User: A methionine on one strand of my target lies against both CDR1 and CDR3 of a nanobody. The target is a DUF6881 domain-containing protein from Hyphomicrobiales.

Target sequence: MVKSYKNRLGVTYYLPDFGPPARWLMSVTPGGADLPTLYYFECDAQNLGRRAIHIYADGRMLLAYPGGLDGDHLPEGELPTVEEAEHDGLQTREIAKAEFDALWAALSRLEGTDELRAGG

Starting nanobody: QVQLVESGGGLVQPGGSLRLSCAASGFIDSFIYMAWFRQAPGKEREGVSWLIVISDTTTYVDSVKDRFTISRHNANNTVYLQMNMLKPEDTAIYYCAATDPERRRSTGGNAYYWGQGTQVTVSS

What surrounds that methionine?

Reply: It is Met61, in a site made of strands, loops and a helical stretch from Glu99 to Glu111. Numbering is sequential along each chain, not an antibody scheme. All structures and binding effects here are computed, not measured. Each mutant is compared with the template, the best design so far.

User: What does T57Y do?

Reply: The binder's Thr57, in CDR2, rests against the target's Glu99. With tyrosine, predicted binding is much weaker. No reliable pose emerges, perhaps because the ring is too bulky beside the helix.

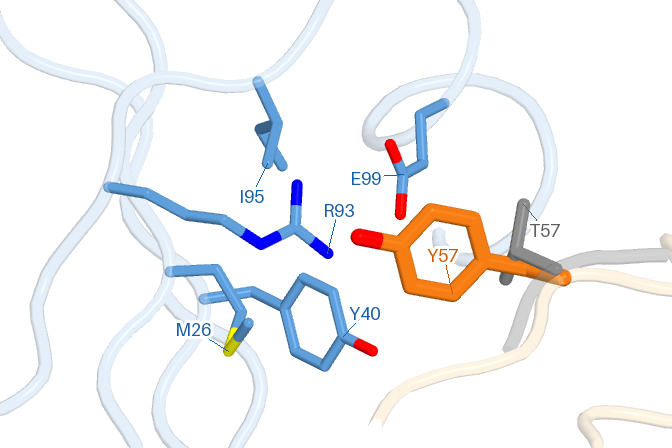
T57Y overlaid on the template's pose near target Met26, Arg93 and Glu99, with the old side chain gray, the new one orange and target residues blue. Each close-up shows one of several predicted models, with close polar atoms joined by dashes; a bond that most other predictions lack is treated as absent in the text.

User: And G109Y?

Reply: Gly109 in the binder's CDR3 only grazes the target's Asp58 and Arg60. The mutation is predicted to be very harmful. The model cannot place this mutant with confidence; the loop may need glycine's flexibility or small size.

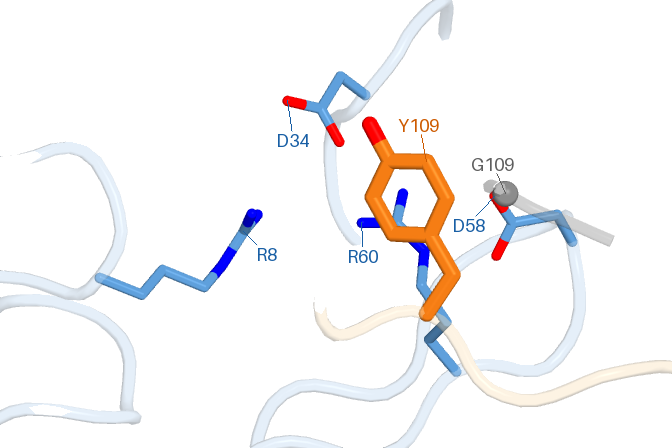
G109Y overlaid on the template's pose near target Asp58 and Arg60.

User: What about I54V?

Reply: Ile54 in CDR2 contacts Ala106 on the target helix. Predicted binding is much stronger, and this mutant becomes the template. Val54 touches both Leu103 and Ala106, and the binder's Tyr33 gains a hydrogen bond to the target's Gly59 backbone, although binder Arg104 loses its packing against Met61. Removing one carbon probably lets CDR2 settle more snugly on the helix.

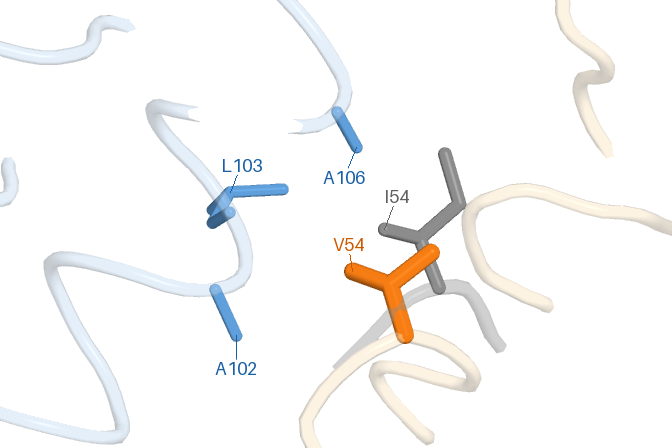
I54V beside target Ala102, Leu103 and Ala106.

User: How does I32R fare?

Reply: Ile32 in CDR1 leans on the target's Met61. Arginine makes predicted binding far weaker. With no dependable pose, the reason is an inference: a long, charged side chain is ill suited to the greasy patch around that methionine.

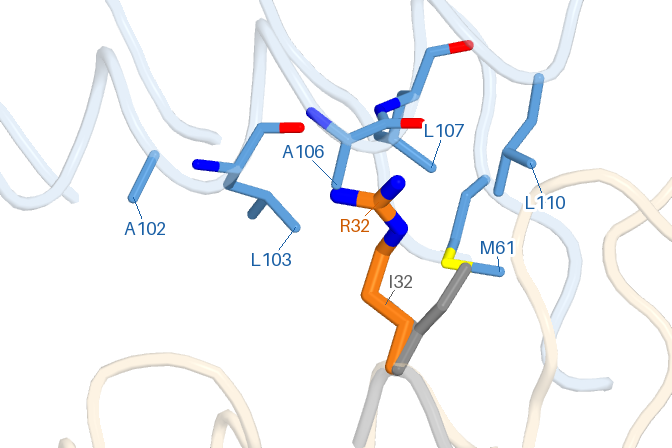
I32R overlaid on the template's pose near target Met61, Leu103, Leu107 and Leu110.

User: And P101R?

Reply: Pro101 in CDR3 sits against the target's Leu110. This mutation is predicted to be harmful. The new arginine lies close to the target's Arg109, so repulsion between positive charges is a likely cause, possibly along with the loss of proline's rigidity.

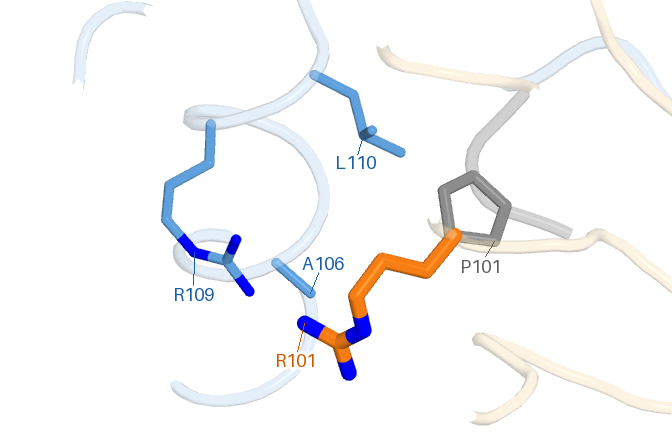
P101R beside target Ala106, Arg109 and Leu110.

User: What happens with V54L?

Reply: The template's Val54 nestles against target Leu103 and Ala106. Predicted binding is much weaker with leucine, and no convincing pose is found. Since valine also beats isoleucine, the space seems to suit a small hydrophobic side chain.

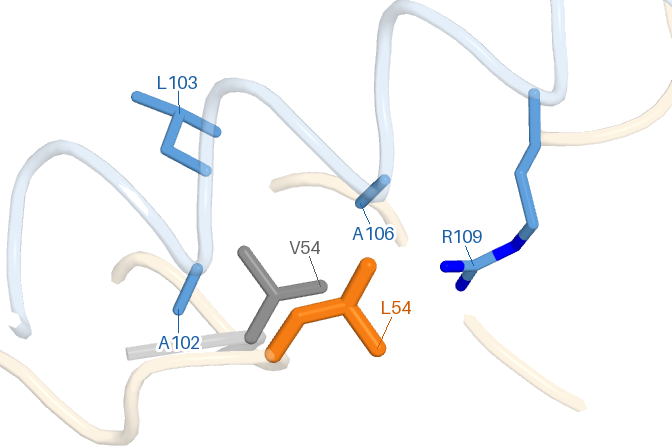
V54L beside target Ala102, Leu103, Ala106 and Arg109.

User: And I32V?

Reply: This shortens the CDR1 isoleucine that touches the target's Met61, and is predicted to be harmful. Valine still reaches Met61, but binder Tyr33 loses its hydrogen bond to the Gly59 backbone. Taken with the arginine result, this suggests the position needs both hydrophobicity and enough bulk.

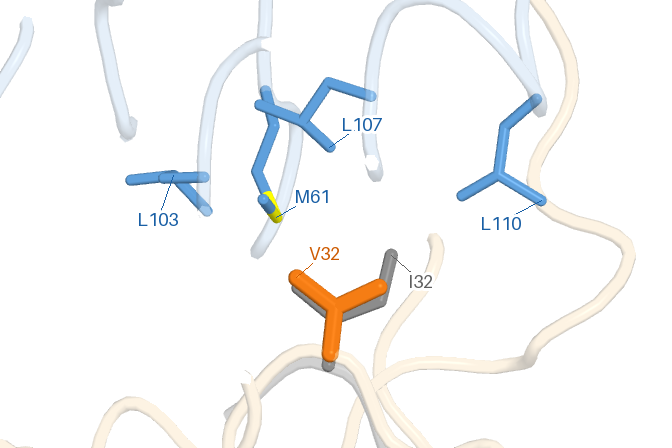
I32V beside target Met61, Leu103, Leu107 and Leu110.

User: What does T57K do?

Reply: In the current template, Thr57 both touches the target's Glu99 and hydrogen-bonds to it. Lysine gives weaker predicted binding. It keeps the contact but forms neither the hydrogen bond nor a salt bridge, and a new contact between binder Ile32 and target Leu107 does not compensate. A short hydroxyl side chain apparently fits better than either lysine or tyrosine.

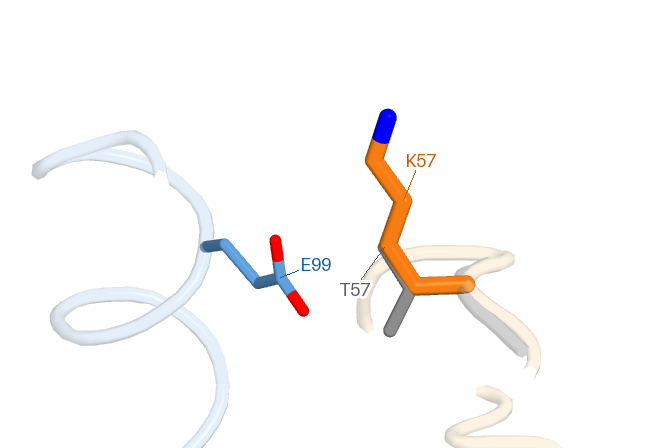
T57K beside target Glu99.

User: How about Y112R?

Reply: Tyr112 in CDR3 lies over the target's Asp58 and Gly59. Replacing it is predicted to be very harmful, and the complex no longer has a trustworthy pose. The flat ring probably covers this turn in a way arginine cannot, despite the acid nearby.

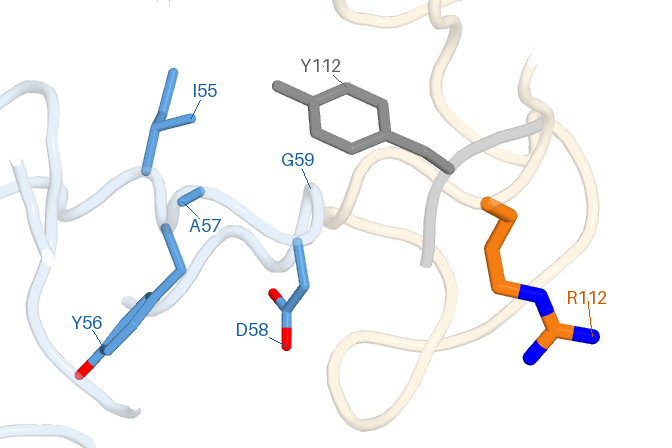
Y112R overlaid on the template's pose near target Ala57, Asp58 and Gly59.

User: And W50R?

Reply: Trp50 in CDR2 spans the target's Val28, Thr37 and Leu38. Predicted binding becomes far weaker. The mutant finds no clear placement, plausibly because a charged chain replaces a broad ring on a largely nonpolar strand surface.

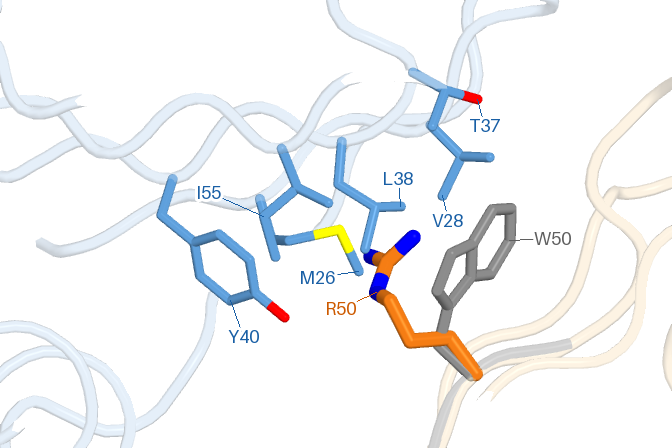
W50R overlaid on the template's pose near target Met26, Val28, Thr37 and Leu38.

User: What about G109K?

Reply: The binder's Gly109 just brushes the target's Asp58 in this template. Lysine is predicted to be harmful. It too hardly touches Asp58, while binder Arg105 gains a salt bridge to target Asp114. These contacts do not explain the loss, though both substitutions here fit a loop that prefers glycine.

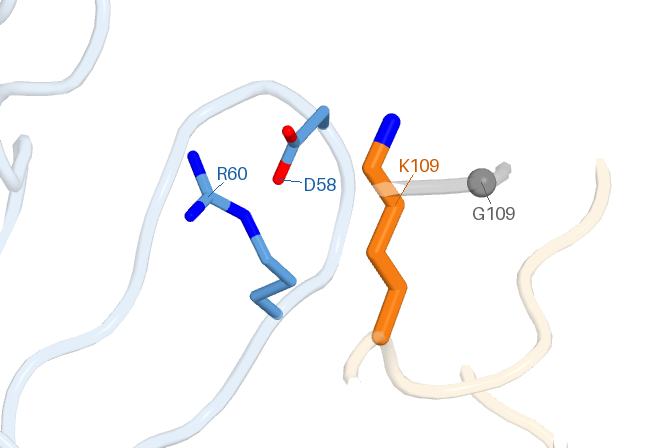
G109K near target Asp58 and Arg60, with the template overlaid on the mutant's pose.

User: How does A111Y fare?

Reply: Ala111 in CDR3 makes a backbone-to-backbone hydrogen bond with the target's Asp58 and fits against Gly59 and Arg60. With tyrosine, predicted binding is much weaker. Those interactions vanish, leaving only a glancing contact with Asp58. The ring probably holds the two backbones apart.

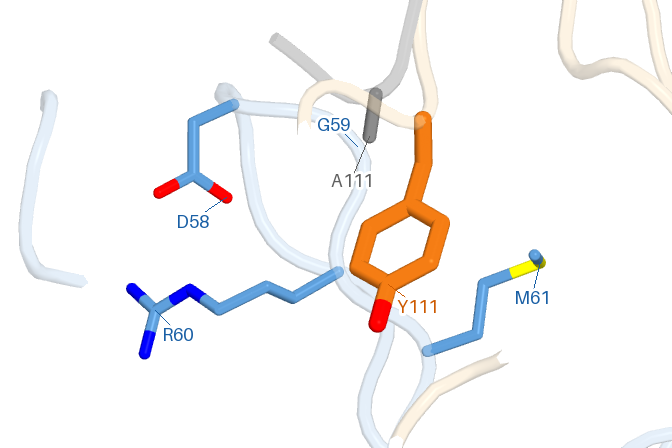
A111Y beside target Asp58, Gly59, Arg60 and Met61.

User: And S55G?

Reply: Ser55 in CDR2 touches the target's Glu99. The mutation is predicted to be very harmful. No reliable pose results; glycine may both remove the contact and loosen the loop.

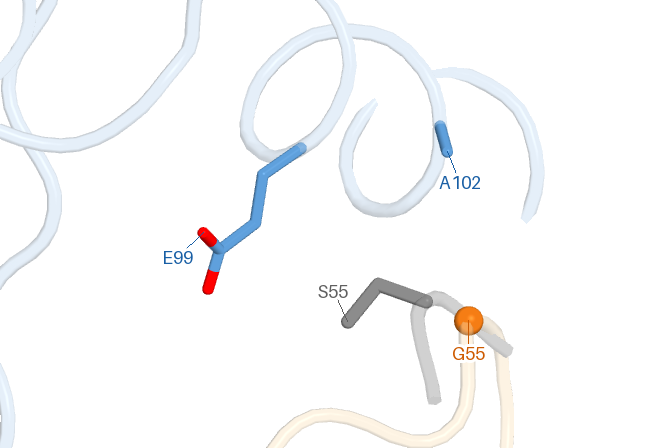
S55G beside target Glu99 and Ala102.

User: What about S55Y?

Reply: This puts a large ring in place of the same serine beside Glu99. Predicted binding is again far weaker, with the pose uncertain. Tyrosine probably crowds the helix, so the position seems to want a side chain, but a small one.

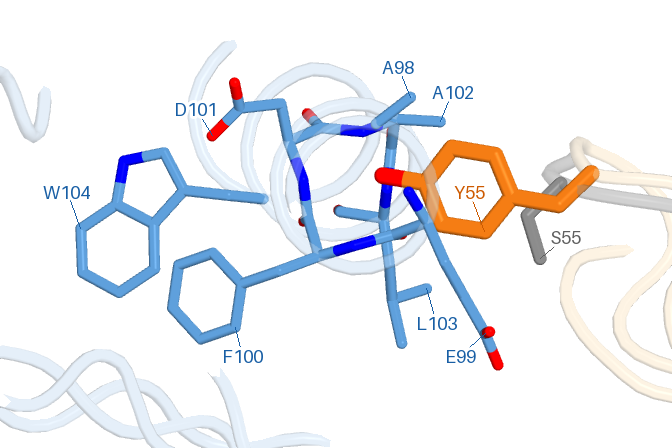
S55Y overlaid on the template's pose near target Glu99, Ala102 and Leu103.

User: And R105Y?

Reply: Arg105 in CDR3 contacts the target's Leu62 and Asp70 and hydrogen-bonds to the Asp70 backbone. Tyrosine is predicted to be helpful, and this mutant becomes the template. The ring gives up Asp70 and lies against Arg60 and Leu62. Elsewhere, binder Ile32 gains contact with Leu107, and binder Arg104 packs against Met61 again. An aromatic face probably suits this leucine and arginine surface better than another positive charge.

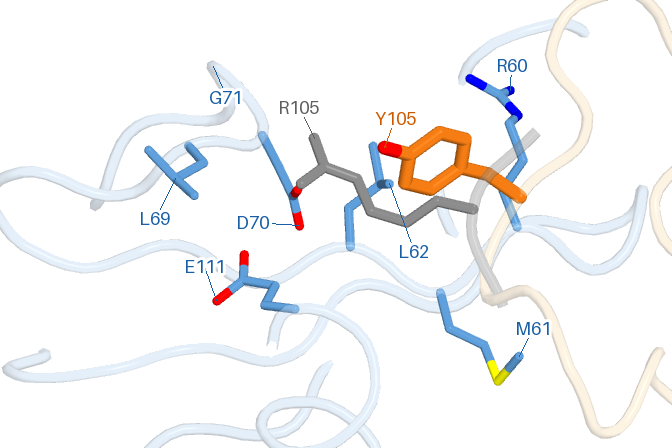
R105Y beside target Arg60, Leu62, Asp70 and Glu111.

User: Which design is best overall?

Reply: The one carrying I54V and R105Y. Its predicted binding is much stronger than the starting nanobody's, though confidence in the modelled interface is only moderate.

Final nanobody: QVQLVESGGGLVQPGGSLRLSCAASGFIDSFIYMAWFRQAPGKEREGVSWLIVVSDTTTYVDSVKDRFTISRHNANNTVYLQMNMLKPEDTAIYYCAATDPERRYSTGGNAYYWGQGTQVTVSS

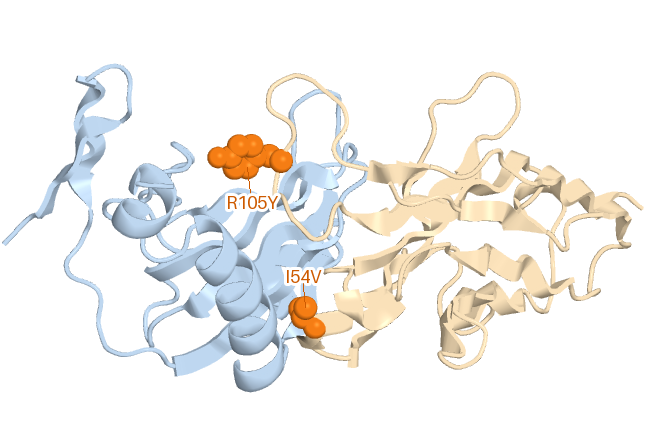
The whole final complex, with the target pale blue, the binder pale orange and the side chains changed by I54V and R105Y as orange spheres.

User: What does this target want from a binder?

Reply: The predictions favor closely fitted hydrophobic contacts: binder Ile32 on target Met61 and Leu107, a compact Val54 on Leu103 and Ala106, and a broad Trp50 on Val28 and Leu38. Beside the target's Glu99, they favor small hydroxyl side chains at binder positions 55 and 57.

In CDR3, they favor tyrosines at 105, against target Arg60 and Leu62, and at 112, over Asp58 and Gly59, along with Pro101, Gly109 and a small Ala111 whose backbone can reach Asp58. The binder's Arg104 bonds to the Met61 backbone and forms a salt bridge with Asp70, while Tyr33 touches Ile55 and Met61, but neither is tested by mutation.

The predictions argue against extra bulk at binder positions 54, 55, 57, 109 and 111, and against trimming 32 or 55. They also disfavor positive charge on the hydrophobic patches or near the target's Arg109, and a nearby acid alone is no reason to add lysine or arginine.